Researcher: Which surface of the target does the binder cover?

Modeller: A mostly helical, largely hydrophobic patch, with some charged and loop residues, on a STAS/SEC14 domain-containing protein from Curvibacter. The structures and the changes in binding are all computed, and none has been checked by experiment.

Researcher: The target sequence is: MPYEIIREPQGIHKRFWGIVTAEEFLSSVGQFHSDPRFENIRYTINDFSETEAFTMGEGGILDTAAINIGATFVNPKYRILAVTVDPVIIGMARKYDQITQMPPILVFSTLAEAREWVQASA

The starting binder, a 76-residue minibinder, is: SEEEYLKRKIDEAVEDIKEVARELIEARAEGEEEGSEELEEEIEELMEELRELFRRLLRLRRAYNRAKEERRRRRQ

Backbone model:
């Protein structure tokens, strides 16, 4: 199932729908890091509002953590936002936070709330 | 092809990063319970290695994207 990357002036909006696999999610992380603007991006919005299901095992969470720890050495200022009410996805985000010990993933119930955060942080 | 070569190198870099980062994560967890100067030095070394590996990954991905763009242009 594909995802869509929507480029914004200071960030990106990753929109996921349907059933999301660990492989698809990790592909989106690679696309984000490959963005020519990566060193200046301020945020990424992982928008799961249209997602039916997404889960990763601990290996997938660790793989995501490993790559993003490396990414912070190149861009230490971007924040990771997630739009979801799904307790499974929130649980994975919290496990990720415990592994990385980086600033935590900001979880919002709606895209509008995530957008308000982005505007307030500009 | 150049695309195939770069894709292989990207995959290798990703595996290297995962190995080093897992060592770093384990070292940090040990340090929270029983830290030492020797462990702190190991953590700093792993952080430096991870930083260099990630920079290499970025260079490879940028080269890969250029190769894909050149192939697309040749098709027009």
């Amino acid at each position: 199932m594909p995802y869509e990357i929507i480029r914004e002036p200071q960030g990106i909006h990753k929109r996921f729908w349907g059933i999301v696999t660990a492989e698809e999610f990790l592909s989106s992380v690679g696309q984000f890091h490959s963005d020519p603007r990566f060193e200046n991006i301020r945020y990424t919005i992982n928008d799961f509002s249209e997602t039916e299901a997404f889960t990763m095992g601990e290996g997938g969470i660790l793989d995501t953590a490993a790559i993003n720890i490396g990414a912070t050495f190149v861009n230490p200022k971007y924040r990771i936002l997630a739009v979801t009410v799904d307790p499974v996805i929130i649980g994975m985000a919290r496990k990720y936070d415990q592994i990385t010990q980086m600033p935590p993933i900001l979880v919002f119930s709606t895209l509008a709330e995530a957008r308000e955060w982005v505007q307030a942080s500009a | 092809s150049e695309e195939e070569y770069l894709k292989r190198k990207i995959d290798e870099a990703v595996e290297d990063i995962k190995e080093v980062a897992r060592e770093l994560i384990e070292a940090r967890a040990e340090g929270e319970e029983e830290g030492s100067e020797e462990l702190e030095e190991e953590i700093e070394e792993l952080m430096e290695e991870l930083r260099e590996l990630f920079r290499r990954l970025l260079r490879l991905r940028r080269a890969y994207n250029r190769a894909k763009e050149e192939r697309r242009r040749r098709r027009q």

Each round mutates the best design so far, the parent, and is compared with it. What does M47→K, in the binder's second helix, do?

Modeller: It is predicted to boost binding and joins the parent. Lysine lies against target F73 as methionine does, probably through its hydrocarbon stem, and binder R51 gains a hydrogen bond to the F73 backbone.

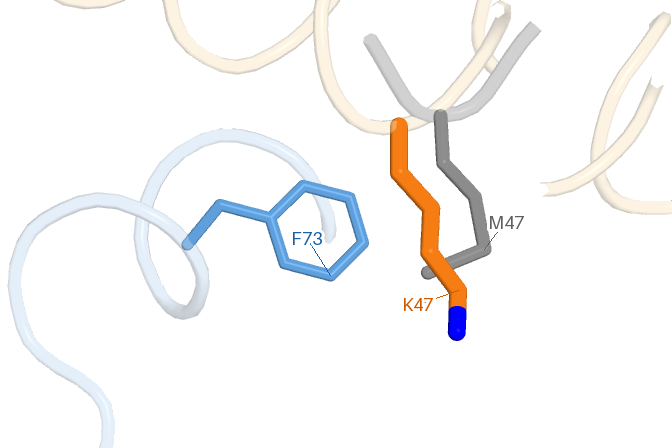
M47→K beside target F73, with the old side chain gray, the new one orange and the target blue. Dashes in these pictures mark polar contacts in a single prediction; the text follows the consensus of the predictions, so the two can differ.

Researcher: And I25→L, in the first helix?

Modeller: Predicted binding diminishes sharply. Either side chain touches target I69 and I99, but binder E32 loses its hydrogen bond to target Q101. Leucine branches farther from the backbone, which may alter the fit.

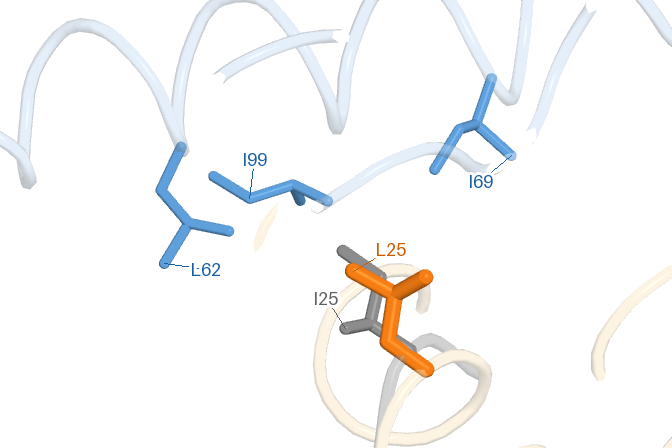
I25→L with target L62, I69 and I99.

Researcher: What about F54→H, in the second helix?

Modeller: That is expected to diminish binding greatly. Phenylalanine nestles among target H33, F38, G70, A71 and V74, while histidine keeps only F38 and G70. A smaller, more polar ring probably suits this greasy pocket less well.

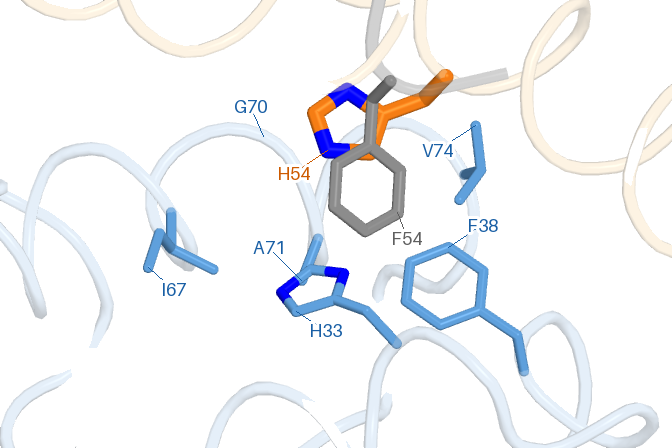
F54→H with target H33, F38, I67, G70, A71 and V74.

Researcher: How does R61→Q fare, farther along that helix?

Modeller: Modelled binding diminishes steeply. Arginine reaches target G30 and S34, whereas the glutamine variant has no reliable placement on the target. Length or charge may matter here.

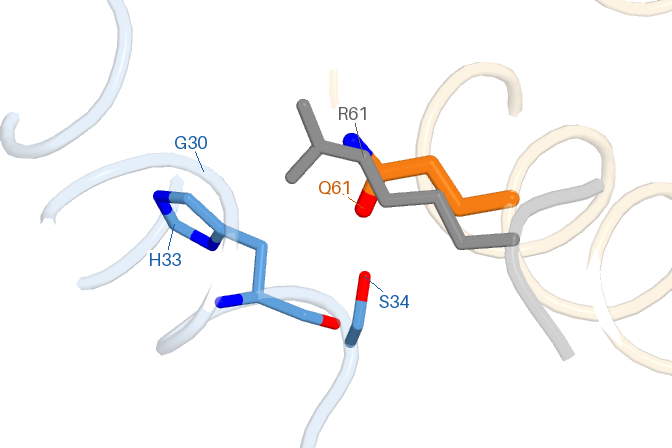
R61→Q with target G30, H33 and S34.

Researcher: What happens with A21→Y, in the first helix?

Modeller: It is predicted to diminish binding severely. Alanine sits against target A66, and with tyrosine the binding arrangement becomes uncertain. There is probably too little room for the ring.

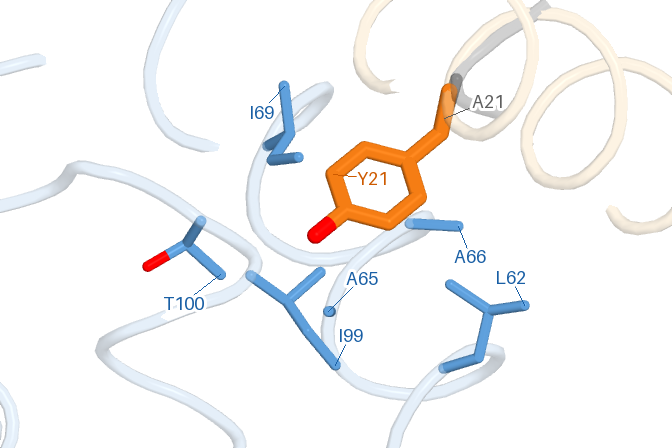
A21→Y, laid onto the parent's pose, with target L62, A65, A66, I69, I99 and T100.

Researcher: And L24→Y, a turn away?

Modeller: This boosts predicted binding and is carried forward. Leucine touches target F73, while tyrosine spans both F73 and I69, plausibly covering more hydrophobic surface. Some other contacts lapse, including the E32 hydrogen bond to target Q101, so that bond seems dispensable.

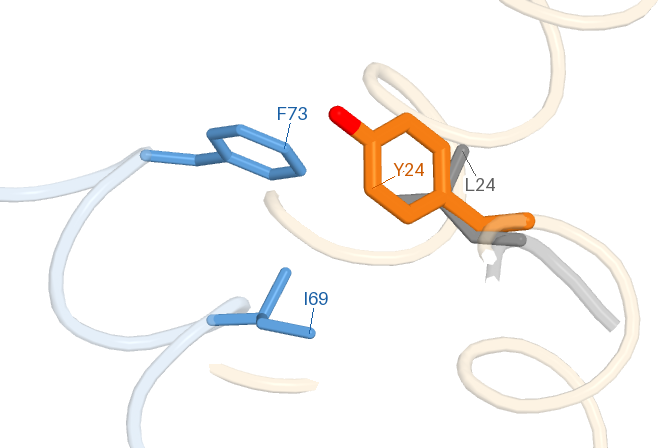
L24→Y with target I69 and F73.

Researcher: What does F54→H do on this new parent?

Modeller: Again, it is expected to diminish binding greatly. This time histidine keeps all of phenylalanine's neighbours, though binder I17 loses target I67. Touching the same residues apparently cannot make up for burying a polar ring.

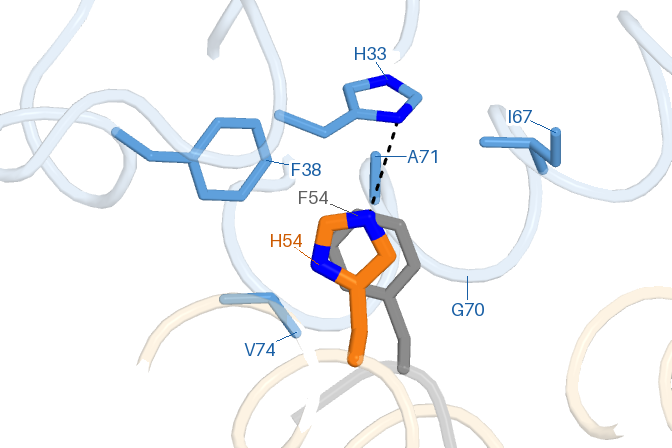
F54→H with target H33, F38, I67, G70, A71 and V74.

Researcher: What of L57→F, in the second helix?

Modeller: Computed binding diminishes sharply. Leucine only grazes target I67, whereas phenylalanine rests against H33, and binder F54 picks up I67. Crowding is possible, but these contacts don't explain the loss.

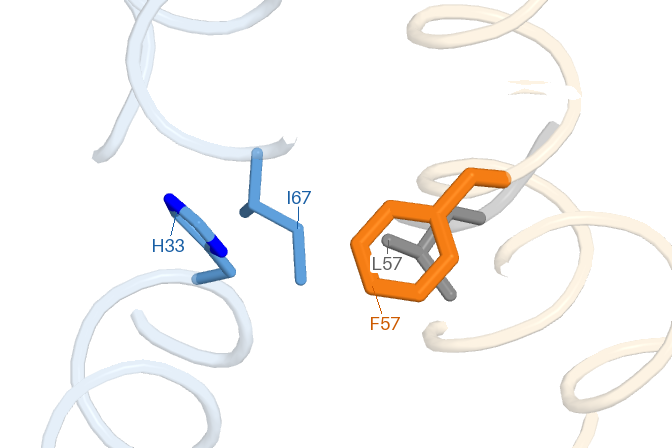
L57→F with target H33 and I67.

Researcher: Suppose R28→H and F54→I come together, one in each helix?

Modeller: The pair is predicted to diminish binding greatly, and no dependable complex emerges. In the parent, R28 hydrogen-bonds to the backbone of target I99 and T100 and touches Q101, while F54 fills its pocket. Either replacement could be responsible, or both.

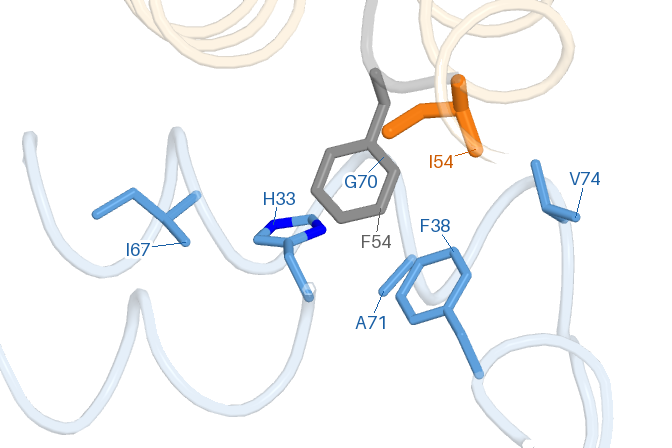
F54→I with target H33, F38, I67, G70, A71 and V74.

Researcher: And E52→Q, in the second helix?

Modeller: Predicted binding is essentially unchanged, and the parent stays. Neither side chain makes lasting contact with the target, so this charge seems to matter little.

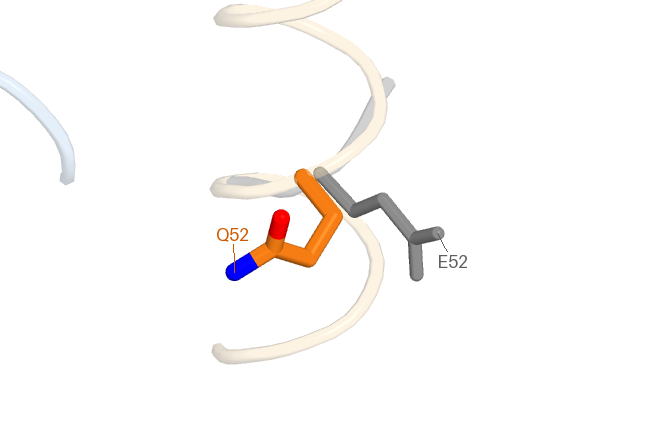
E52→Q, with no target residue near enough to draw.

Researcher: How about K18→G, in the first helix?

Modeller: Expected binding diminishes steeply. Lysine lies along target D63 and A66 and forms a salt bridge with D63; glycine merely brushes A66. Glycine also tends to destabilize helices, which could add to the cost.

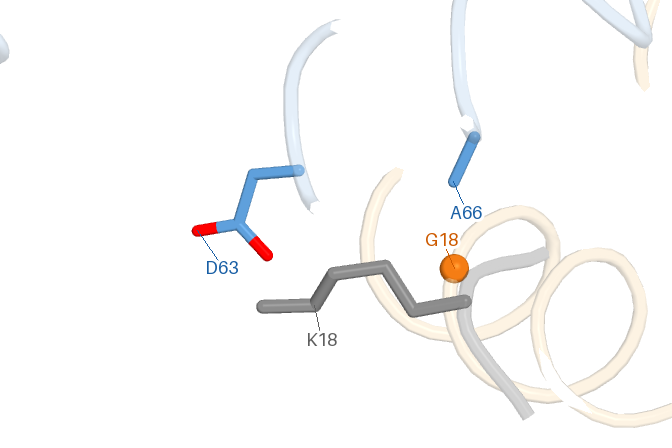
K18→G with target D63 and A66.

Researcher: What comes of K47→R?

Modeller: It is predicted to diminish binding, so lysine stays. Both touch target F73, while elsewhere binder V14 loses target I67 and other contacts appear. That gives no clear cause, but positive charge alone seems insufficient here.

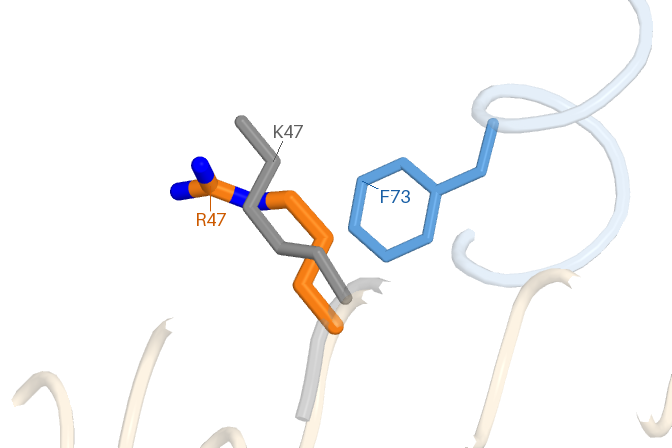
K47→R beside target F73.

Researcher: And F54→Q?

Modeller: Modelled binding diminishes greatly. Glutamine hydrogen-bonds to target H33 and stays near G70 and A71, but gives up F38 and V74. As with histidine, a polar group seems a poor substitute for a large nonpolar ring.

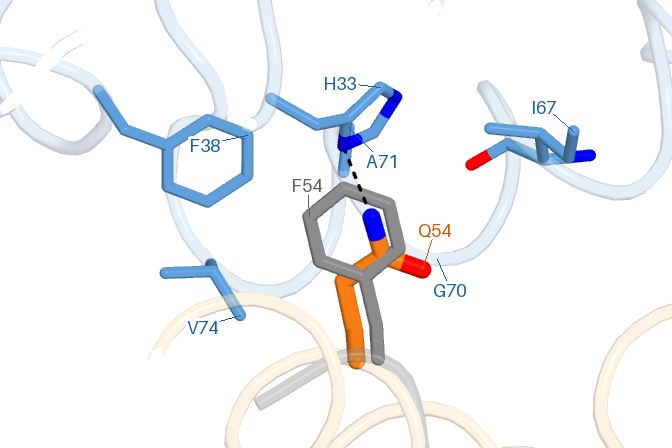
F54→Q with target H33, F38, I67, G70, A71 and V74.

Researcher: What does L50→V do, a turn earlier?

Modeller: It leaves predicted binding about level, and the parent keeps leucine. Valine still reaches target F73, so a smaller hydrophobic side chain appears adequate.

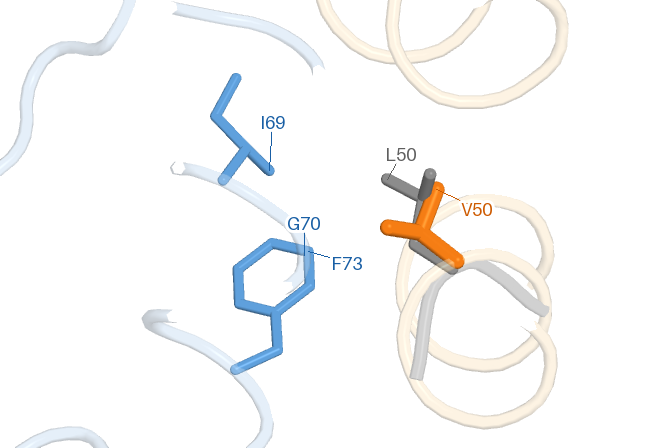
L50→V with target I69, G70 and F73.

Researcher: How does K18→L compare with the parent?

Modeller: It is expected to diminish binding. Leucine still touches target D63, but loses A66 and cannot form the salt bridge. It costs less than glycine, suggesting that both the side chain's body and its charge contribute.

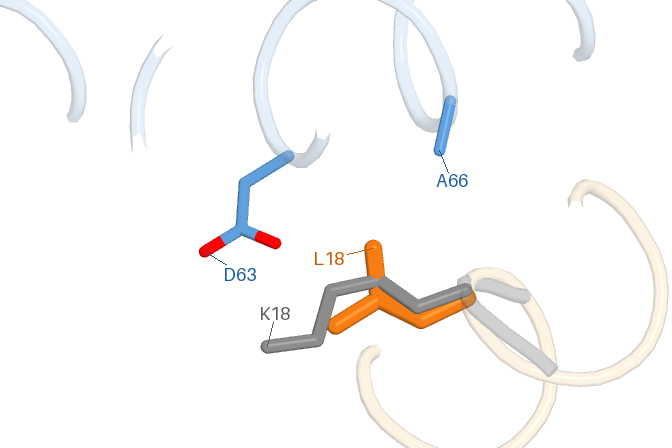
K18→L with target D63 and A66.

Researcher: What about I17→V with R22→L, both in the first helix?

Modeller: Together they are predicted to boost binding, and both enter the parent. Valine keeps the contact with target I67, and leucine the one with L62, a natural hydrophobic partner. Binder L50 now also reaches target I69 and G70, and binder R55 meets target V74. The helices may sit more snugly, but neither mutation can be credited alone.

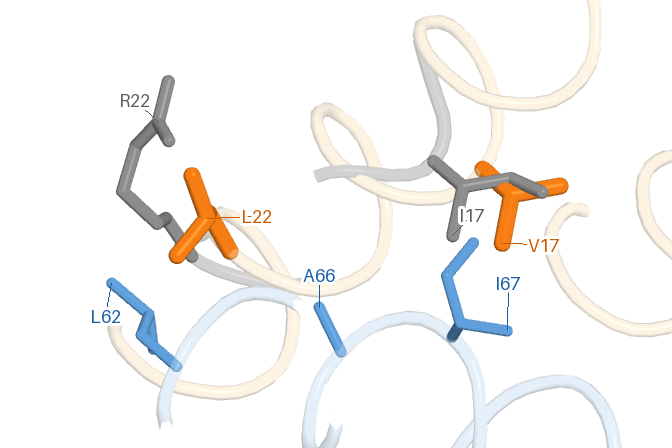
I17→V and R22→L with target L62, A66 and I67.

Researcher: And R51→K, in the second helix?

Modeller: Computed binding hardly moves, and arginine is retained. Lysine stays against target F73 but loses V74 and the hydrogen bond to the F73 backbone, so those contacts look expendable.

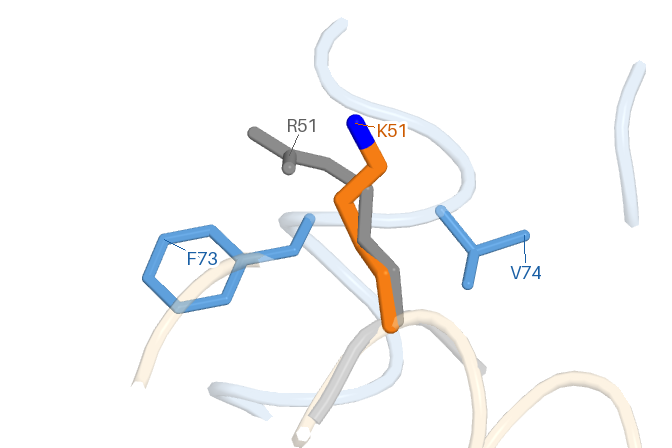
R51→K with target F73 and V74.

Researcher: What happens with A21→V?

Modeller: Predicted binding diminishes sharply. Valine touches target I69 as well as A66, but binder L50 loses target I69 and G70, and binder R51 loses V74. As with tyrosine, extra bulk probably prevents a close fit.

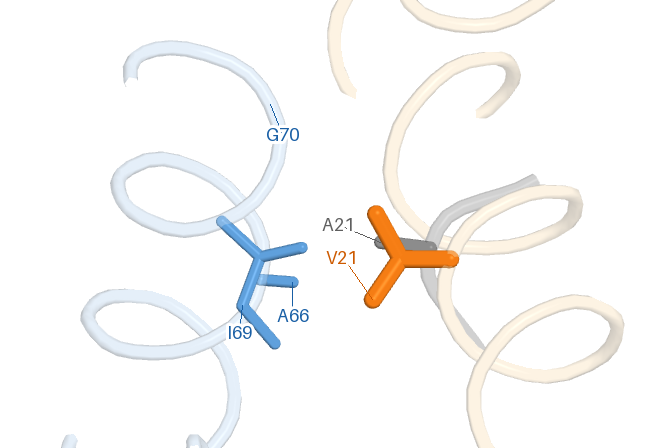
A21→V with target A66, I69 and G70.

Researcher: Which design comes out best overall?

Modeller: The one carrying I17→V, R22→L, L24→Y and M47→K. Together these are predicted to boost binding greatly over the start, with a confidently modelled interface.

Its sequence is: SEEEYLKRKIDEAVEDVKEVALEYIEARAEGEEEGSEELEEEIEELKEELRELFRRLLRLRRAYNRAKEERRRRRQ

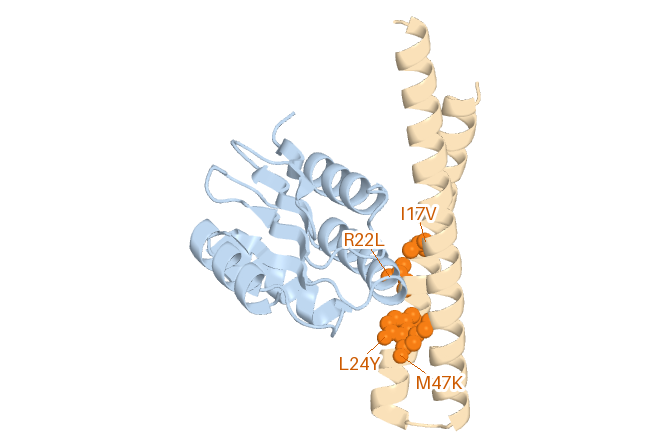
The final complex, with the target pale blue, the binder pale orange and the side chains that differ from the start as orange spheres.

Researcher: So what does this target want from a binder?

Modeller: The predictions favor a closely fitted hydrophobic centre. That means phenylalanine at binder position 54 among target H33, F38, G70, A71 and V74, tyrosine at 24 across I69 and F73, isoleucine at 25 against I69, and a small alanine at 21 against A66. V17 and L22, favored as a pair, cover target I67 and L62.

Around that centre, they favor long, positively charged side chains: K18 for the salt bridge to target D63, K47 beside F73, and R61 reaching G30, H33 and S34. Binder R28 hydrogen-bonds to the backbone of target I99 and T100, though its contribution is never isolated. Positions 50, 51 and 52 tolerate the conservative mutations tried.

The predictions argue against polar residues at 54, extra bulk at 21 or 57, and removing the charge at 18 or 61. Even close substitutes, such as leucine at 25 or arginine at 47, are expected to diminish binding.